Changes to a nanobody against a DUF1499 domain-containing protein

The target was a DUF1499 domain-containing protein from Gammaproteobacteria.

Target sequence: MIGRLRALFRGPMPERMDAVPARLPPCPHAGNCVCSEEPEAPGHVPPLPAGSNPHETLARLADRLAATPRIRIRLQTAEYLHAECESRLFGFVDDLELRLDAAAGVIHVRSAARLGRHDFGVNRRRVAWLRHLLADRRRSG

Starting nanobody, numbered sequentially along the chain: QVQLVESGGGLVQAGGSLRLSCAASGFTVSNYDMAWYRQAPGKEREWVAAIIPGGSYTKYADSVKGRFTISRDNAKNTVYLQMNSLKPEDTAVYYCYVENLLDYWGQGTQVTVSA

Backbone model:
Amino acid sequence: MIGRLRALFRGPMPERMDAVPARLPPCPHAGNCVCSEEPEAPGHVPPLPAGSNPHETLARLADRLAATPRIRIRLQTAEYLHAECESRLFGFVDDLELRLDAAAGVIHVRSAARLGRHDFGVNRRRVAWLRHLLADRRRSG
Amino acid sequence: QVQLVESGGGLVQAGGSLRLSCAASGFTVSNYDMAWYRQAPGKEREWVAAIIPGGSYTKYADSVKGRFTISRDNAKNTVYLQMNSLKPEDTAVYYCYVENLLDYWGQGTQVTVSA
């Protein structure tokens, strides 16, 4: 078991995540962070489509996240979600945030590592995975 | 299409050595946490060794520390487990594992260490 090492790699949760933000803050750099809010910011990715029922779309993503091993939803409202995504092998924690913008028809996303300078694409792949979850829901429905 | 193919297992005498290989396709090994696990008959699968992306940081289970070494060859997209000073209790099927949203297991390779 690598449990003692996991505590070392967890890292502190940023204090701002104690409250629901009005907008997801831009990434300071692209090395370990992606965010959809600002098109010109480092680490930009397109937001997720909110679909015809945006609140239902966010709630369904929350259900899928809650059912995923090592993902823990820390804060959830009708329009915002913060989840901790913990790696199996080393216990690195990424913070995943989803913010519904119903007027724009999108769900904004931020996924960022707590520690290190480089995530080797993990956070970008997490957004791709979320996008895939939305597509698979349409196929099964 | 992610694939992990383990090889290099076999029968070896106690005190001997084996080098396992895990050839990966569909992703670049240096971008993912990679690990070896093993499963002995009638036991749960247990973690053996892991290596982080991009760096040389490695970690080992206490039972293999000092005897086993995980490494990778980025040009061959392959992860290795060098196993030295093998003991009968190392007998197991060894599995390669890739994390970070792939969460994929190889088919495994049998290692048998005779007294």

All structures and effects described here were computed, not measured, and real binding may differ.

Trial 1 changed tyrosine 57 to isoleucine in the binder's CDR2. In simulations of the complex, this variant bound more favorably than the starting sequence. The tyrosine had rested against target Phe9 and Phe90, while the isoleucine kept only Phe9 as a close partner. Elsewhere, a salt bridge from binder Asp103 to target Arg70 disappeared. Isoleucine is a reasonable nonpolar neighbor for a phenylalanine ring, but the lost contacts left the gain unexplained. The variant became the parent sequence.

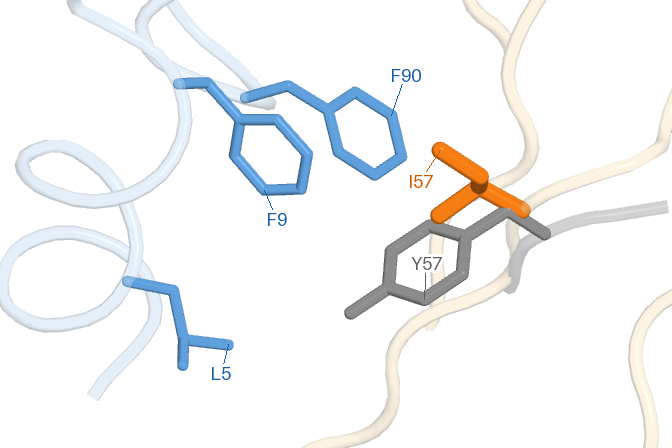
Tyrosine 57 (gray) to isoleucine (orange), with target Leu5, Phe9 and Phe90 in blue. These views use one predicted model apiece and draw its polar contacts as dashes; a bond that most other predictions lack is treated as absent in the text.

Trial 2 changed proline 53 to methionine, also in CDR2. Carrying this change, the binder was predicted to attach more firmly than the parent sequence. Proline had reached only target Phe120, whereas methionine lay against Asp119, Phe120 and Val122. Binder Ile52 also picked up target Phe92, and binder Trp47 lost a contact with target Met1. The long, flexible, nonpolar side chain probably covered more of the surface where this target loop leads into a helix. The change was carried forward alongside Ile57.

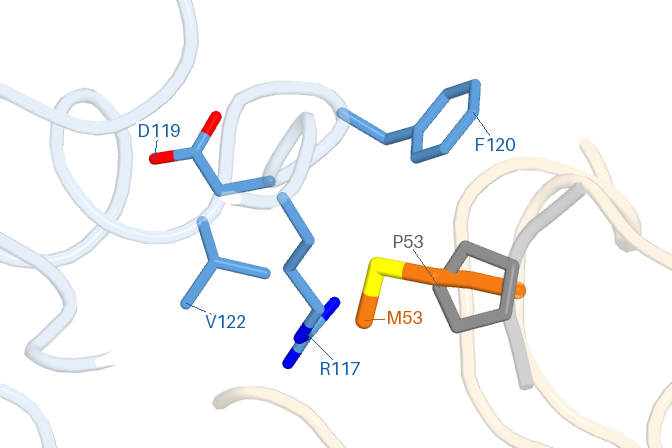
Proline 53 to methionine, beside target Arg117, Asp119, Phe120 and Val122.

Trial 3 changed leucine 101 to valine in CDR3. With valine in the sequence, expected affinity was much lower. The leucine had leaned on target Arg125 and Arg126, helix residues whose long aliphatic stems can accommodate a nonpolar partner. The variant had no reliable pose on the target, perhaps because valine is shorter and branches next to the backbone. Leucine was retained.

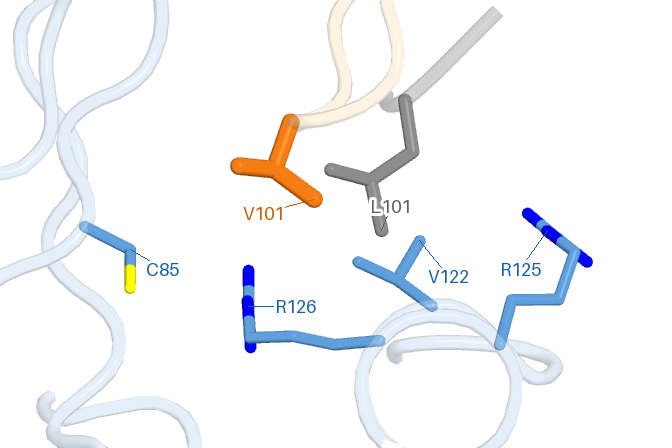
Leucine 101 to valine, near target Val122, Arg125 and Arg126.

Trial 4 changed glycine 54 to isoleucine in CDR2. Relative to the parent sequence, this greatly weakened the modelled association. Glycine had only grazed target Phe120, and the variant could not be placed with confidence. A bulky side chain may have crowded the target loop, or CDR2 may have needed a backbone shape that glycine adopts easily. The change was dropped.

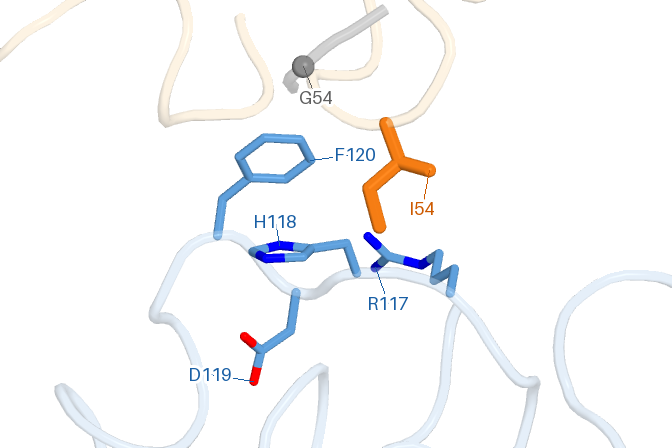
Glycine 54 to isoleucine, overlaid on the earlier pose near target Arg117, His118, Asp119 and Phe120.

Trial 5 changed tyrosine 32 to tryptophan in CDR1. The simulated variant bound far less favorably than the parent sequence. Tyrosine had both lain against target Arg125 and hydrogen-bonded to it. No dependable arrangement emerged with tryptophan, which is also aromatic but is larger and lacks the hydroxyl, so it probably could not reproduce that fit. Tyrosine stayed.

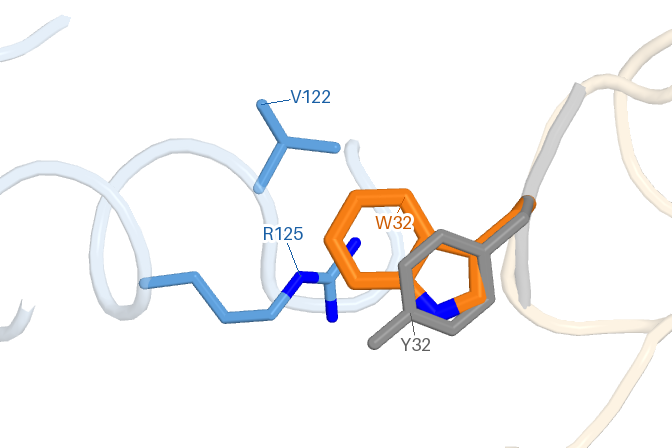
Tyrosine 32 to tryptophan, superimposed on the earlier pose with target Val122 and Arg125.

Trial 6 changed aspartate 33 to alanine in CDR1. With this change, the binder was expected to hold the target much less firmly. The aspartate had sat against target Leu89 and Phe90, and without it the position of the binder became uncertain. Removing a charge beside nonpolar residues often helps, but here the aspartate may have contributed its shape or polar support for the binder's own loops. It was left in place.

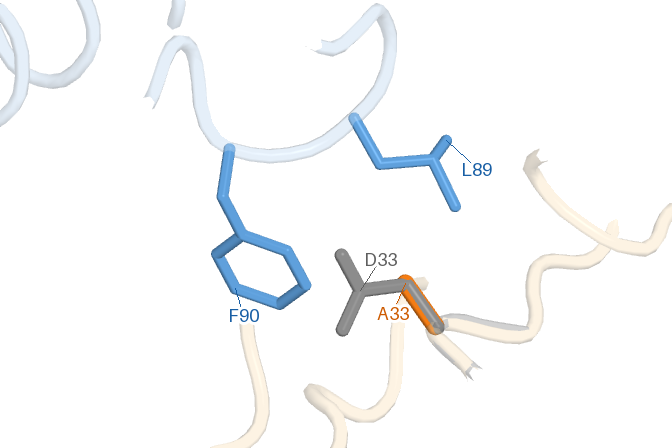
Aspartate 33 to alanine, set onto the earlier pose beside target Leu89 and Phe90.

Trial 7 changed alanine 35 to lysine, at the end of CDR1. Once lysine was in the sequence, predicted affinity was far lower. The alanine's methyl group had met target Leu89, while the variant gave no credible complex. A long, charged side chain probably had too little room against the leucine, and it would also have brought positive charge toward target Arg88. The parent sequence was unchanged.

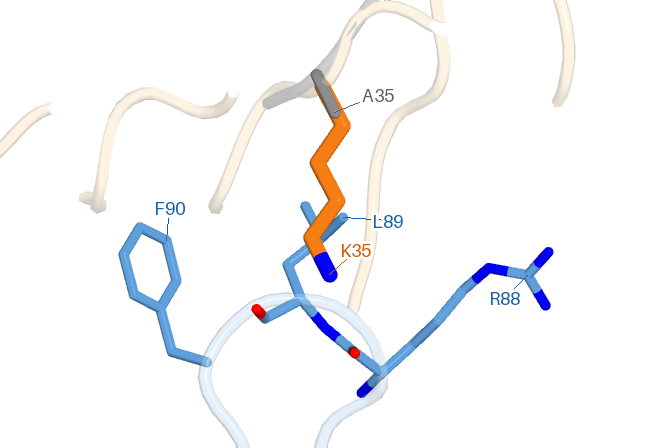
Alanine 35 to lysine, overlaid on the earlier pose with target Arg88, Leu89 and Phe90.

Trial 8 changed isoleucine 57 to valine in CDR2. Against the parent sequence, this sharply weakened the computed association. In the current parent model, isoleucine only brushed target Phe90, and valine made similarly faint contact with Phe9 and Phe90. So small a difference did not account for so large a loss. Since isoleucine had outperformed both a larger and a smaller residue, an intermediate size may have suited this spot. Isoleucine was kept.

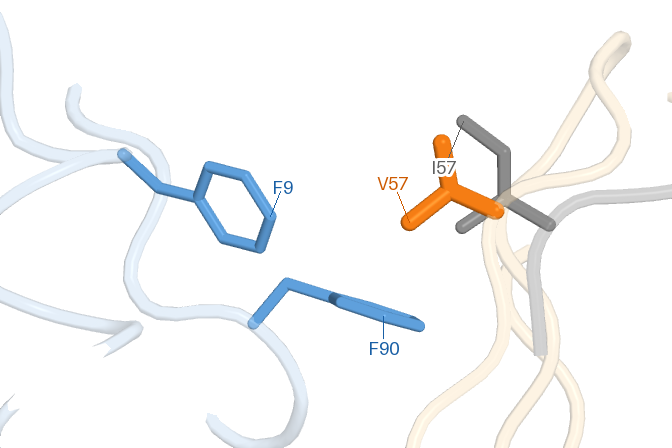
Isoleucine 57 to valine, next to target Phe9 and Phe90.

Trial 9 changed tyrosine 97 to methionine at the base of CDR3. In simulation, the variant bound much less favorably than the parent sequence. The tyrosine had lain against target Arg88 and Leu89, and methionine yielded no trustworthy pose. A flat aromatic ring can pair with both an arginine and a leucine, and a thin, flexible chain was probably a poor substitute. The change was discarded.

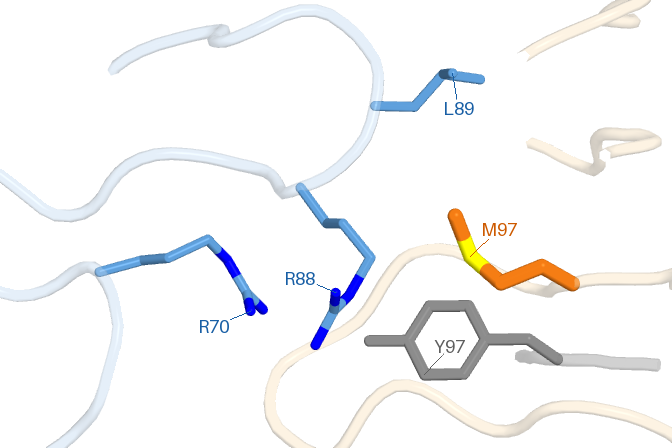
Tyrosine 97 to methionine, with target Arg70, Arg88 and Leu89.

Trial 10 changed aspartate 33 to valine in CDR1. Carrying valine, the binder was predicted to attach far less firmly. As with alanine, the aspartate's contacts with target Leu89 and Phe90 gave way to an uncertain placement. Valine is close to aspartate in size, so lost bulk alone was an unlikely explanation for both results. Both replacements removed the carboxylate, suggesting a role for that group that the target contacts did not reveal. Aspartate remained.

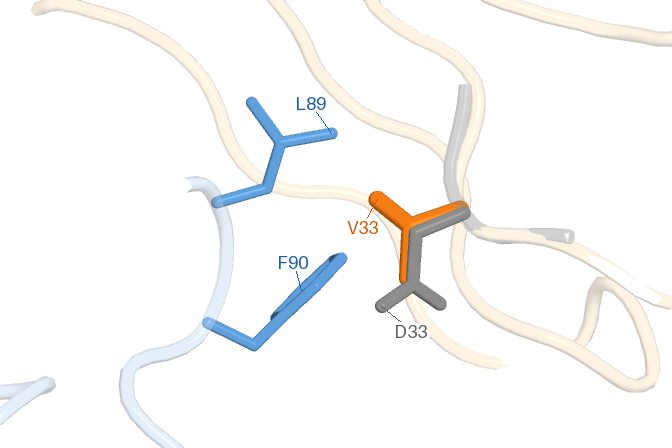
Aspartate 33 to valine, superimposed on the earlier pose near target Leu89 and Phe90.

Trial 11 changed asparagine 31 to aspartate in CDR1. With this change in place, expected affinity fell steeply. In the parent sequence the asparagine rested on target Phe120, whereas the variant had no well-defined binding position. The two side chains are nearly the same shape, so the likely cost was a negative charge against an aromatic ring, or the loss of the amide's hydrogen-bond donor. The change was not kept.

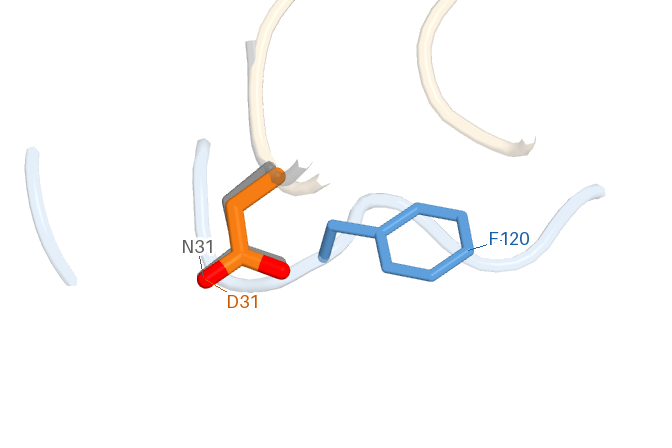
Asparagine 31 to aspartate, set onto the earlier pose beside target Phe120.

Trial 12 changed asparagine 100 to glycine in CDR3. Relative to the parent sequence, the modelled association was much weaker. Asparagine had been in contact with target Val122, and the glycine variant could not be positioned reliably. Removing the side chain presumably gave up that contact and may also have loosened the loop between binder Glu99 and Leu101, both of which engaged the target. Asparagine was retained.

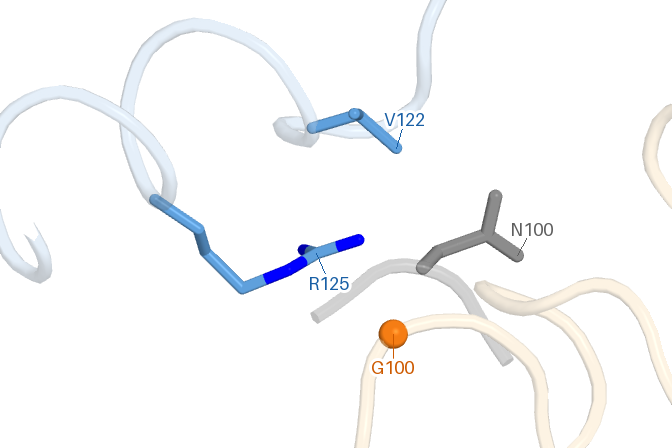
Asparagine 100 to glycine, overlaid on the earlier pose with target Val122 and Arg125.

Trial 13 changed leucine 101 to isoleucine in CDR3. The simulated complex was far less favorable than that of the parent sequence. Leucine's contacts with target Arg125 and Arg126 were again replaced by a pose too uncertain to interpret. Isoleucine matches leucine in size but shares valine's branch next to the backbone, so the two results together pointed to shape as the likely requirement. Leucine stayed.

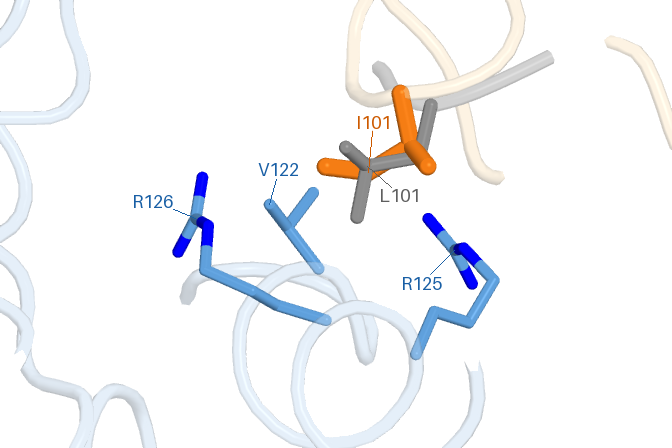
Leucine 101 to isoleucine, alongside target Val122, Arg125 and Arg126.

Trial 14 changed isoleucine 51 to leucine in CDR2. With leucine there, the binder was expected to attach much less firmly. Isoleucine had just touched target Phe90 and leucine had no consistent target contact, but other contacts shifted. Binder Trp47 met Phe90, binder Tyr97 hydrogen-bonded to target Arg88, and the salt bridge from binder Asp103 to target Arg70 returned. Meanwhile, binder Tyr32 lost its hydrogen bond to target Arg125, binder Tyr37 lost its bond to Arg88, and binder Asp33 came away from Phe90. Position 51 usually faces a nanobody's core, so the change may have disturbed the binding surface from beneath. It was set aside.

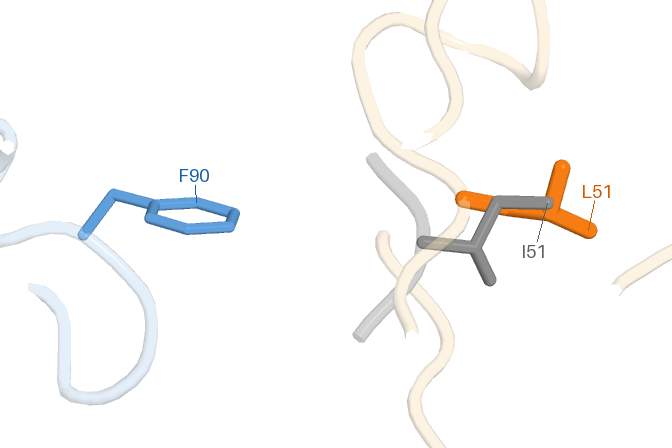
Isoleucine 51 to leucine, near target Phe90.

Trial 15 changed serine 30 to phenylalanine in CDR1. Once phenylalanine was in the sequence, predicted affinity was higher. Serine had made no lasting contact with the target, while the new ring settled against target Phe120. The gain probably came from burying aromatic surface at the edge of the interface, without giving up an existing contact. This variant, which also carried Met53 and Ile57, became the parent sequence.

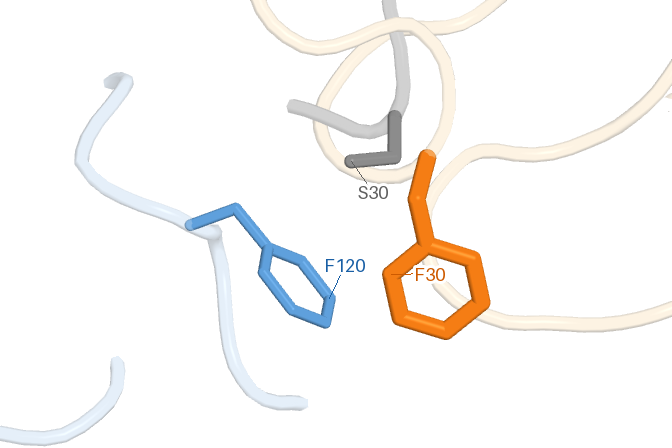
Serine 30 to phenylalanine, beside target Phe120.

Trial 16 changed asparagine 100 to aspartate in CDR3. Compared with the new parent sequence, this greatly weakened the computed association. The aspartate formed a salt bridge with target Arg125, but the asparagine's contact with target Val122 was gone. The ion pair may not have repaid the cost of pulling a charge out of water. Taken with the glycine result, this suggested that a neutral side chain against Val122 mattered more. The change was dropped.

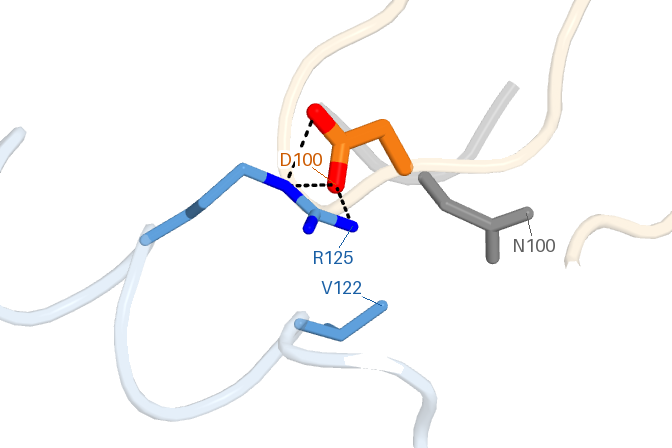
Asparagine 100 to aspartate, with target Val122 and Arg125.

Trial 17 changed leucine 102 to isoleucine in CDR3. In simulations, the variant bound far less favorably than the parent sequence. The leucine had no regular contact with the target, yet the variant lacked a convincing pose. Target contacts could not explain this, although an altered CDR3 shape was one possibility. Leucine was kept.

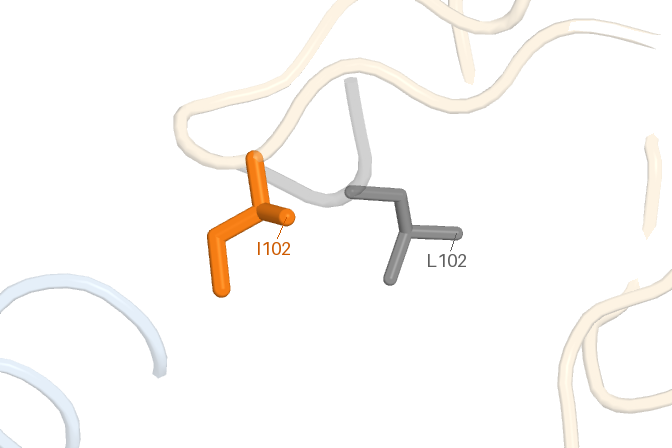
Leucine 102 to isoleucine, superimposed on the earlier pose, with no target residue close enough to be drawn.

The best design overall came from trial 15 and combined serine 30 to phenylalanine, proline 53 to methionine and tyrosine 57 to isoleucine. It was predicted to bind far more favorably than the starting nanobody, with moderate confidence in the modelled interface.

Final sequence: QVQLVESGGGLVQAGGSLRLSCAASGFTVFNYDMAWYRQAPGKEREWVAAIIMGGSITKYADSVKGRFTISRDNAKNTVYLQMNSLKPEDTAVYYCYVENLLDYWGQGTQVTVSA

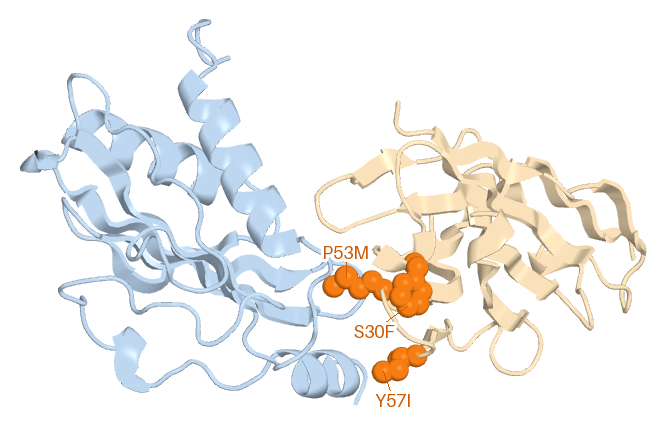
The whole final complex, with the target in pale blue, the binder in pale orange and the side chains that differ from the start as orange spheres.

The predictions favored a binder that closely surrounded the target loop of Arg88, Leu89 and Phe90. In the final model, binder Asp33, Ala35, Tyr37, Ala50, Ile52, Lys59 and Tyr97 lined this loop, and Glu99 and Lys59 hydrogen-bonded to its backbone. Where alternatives were tried, the preferences were aspartate at 33, a small residue at 35 and an aromatic ring at 97. Nearby, a medium-sized isoleucine at binder position 57 suited target Phe9.

Around target Phe120, the predictions favored more nonpolar coverage, from phenylalanine at binder position 30 and methionine at 53, while keeping neutral Asn31 and small Gly54. Along the target helix bearing Val122, Arg125 and Arg126, they favored the binder's original Tyr32, Asn100 and Leu101. They argued against new charges at 31, 35 or 100, even one that formed a salt bridge, against extra bulk at 32 or 54, and against seemingly mild swaps among leucine, isoleucine and valine at 51, 57, 101 and 102.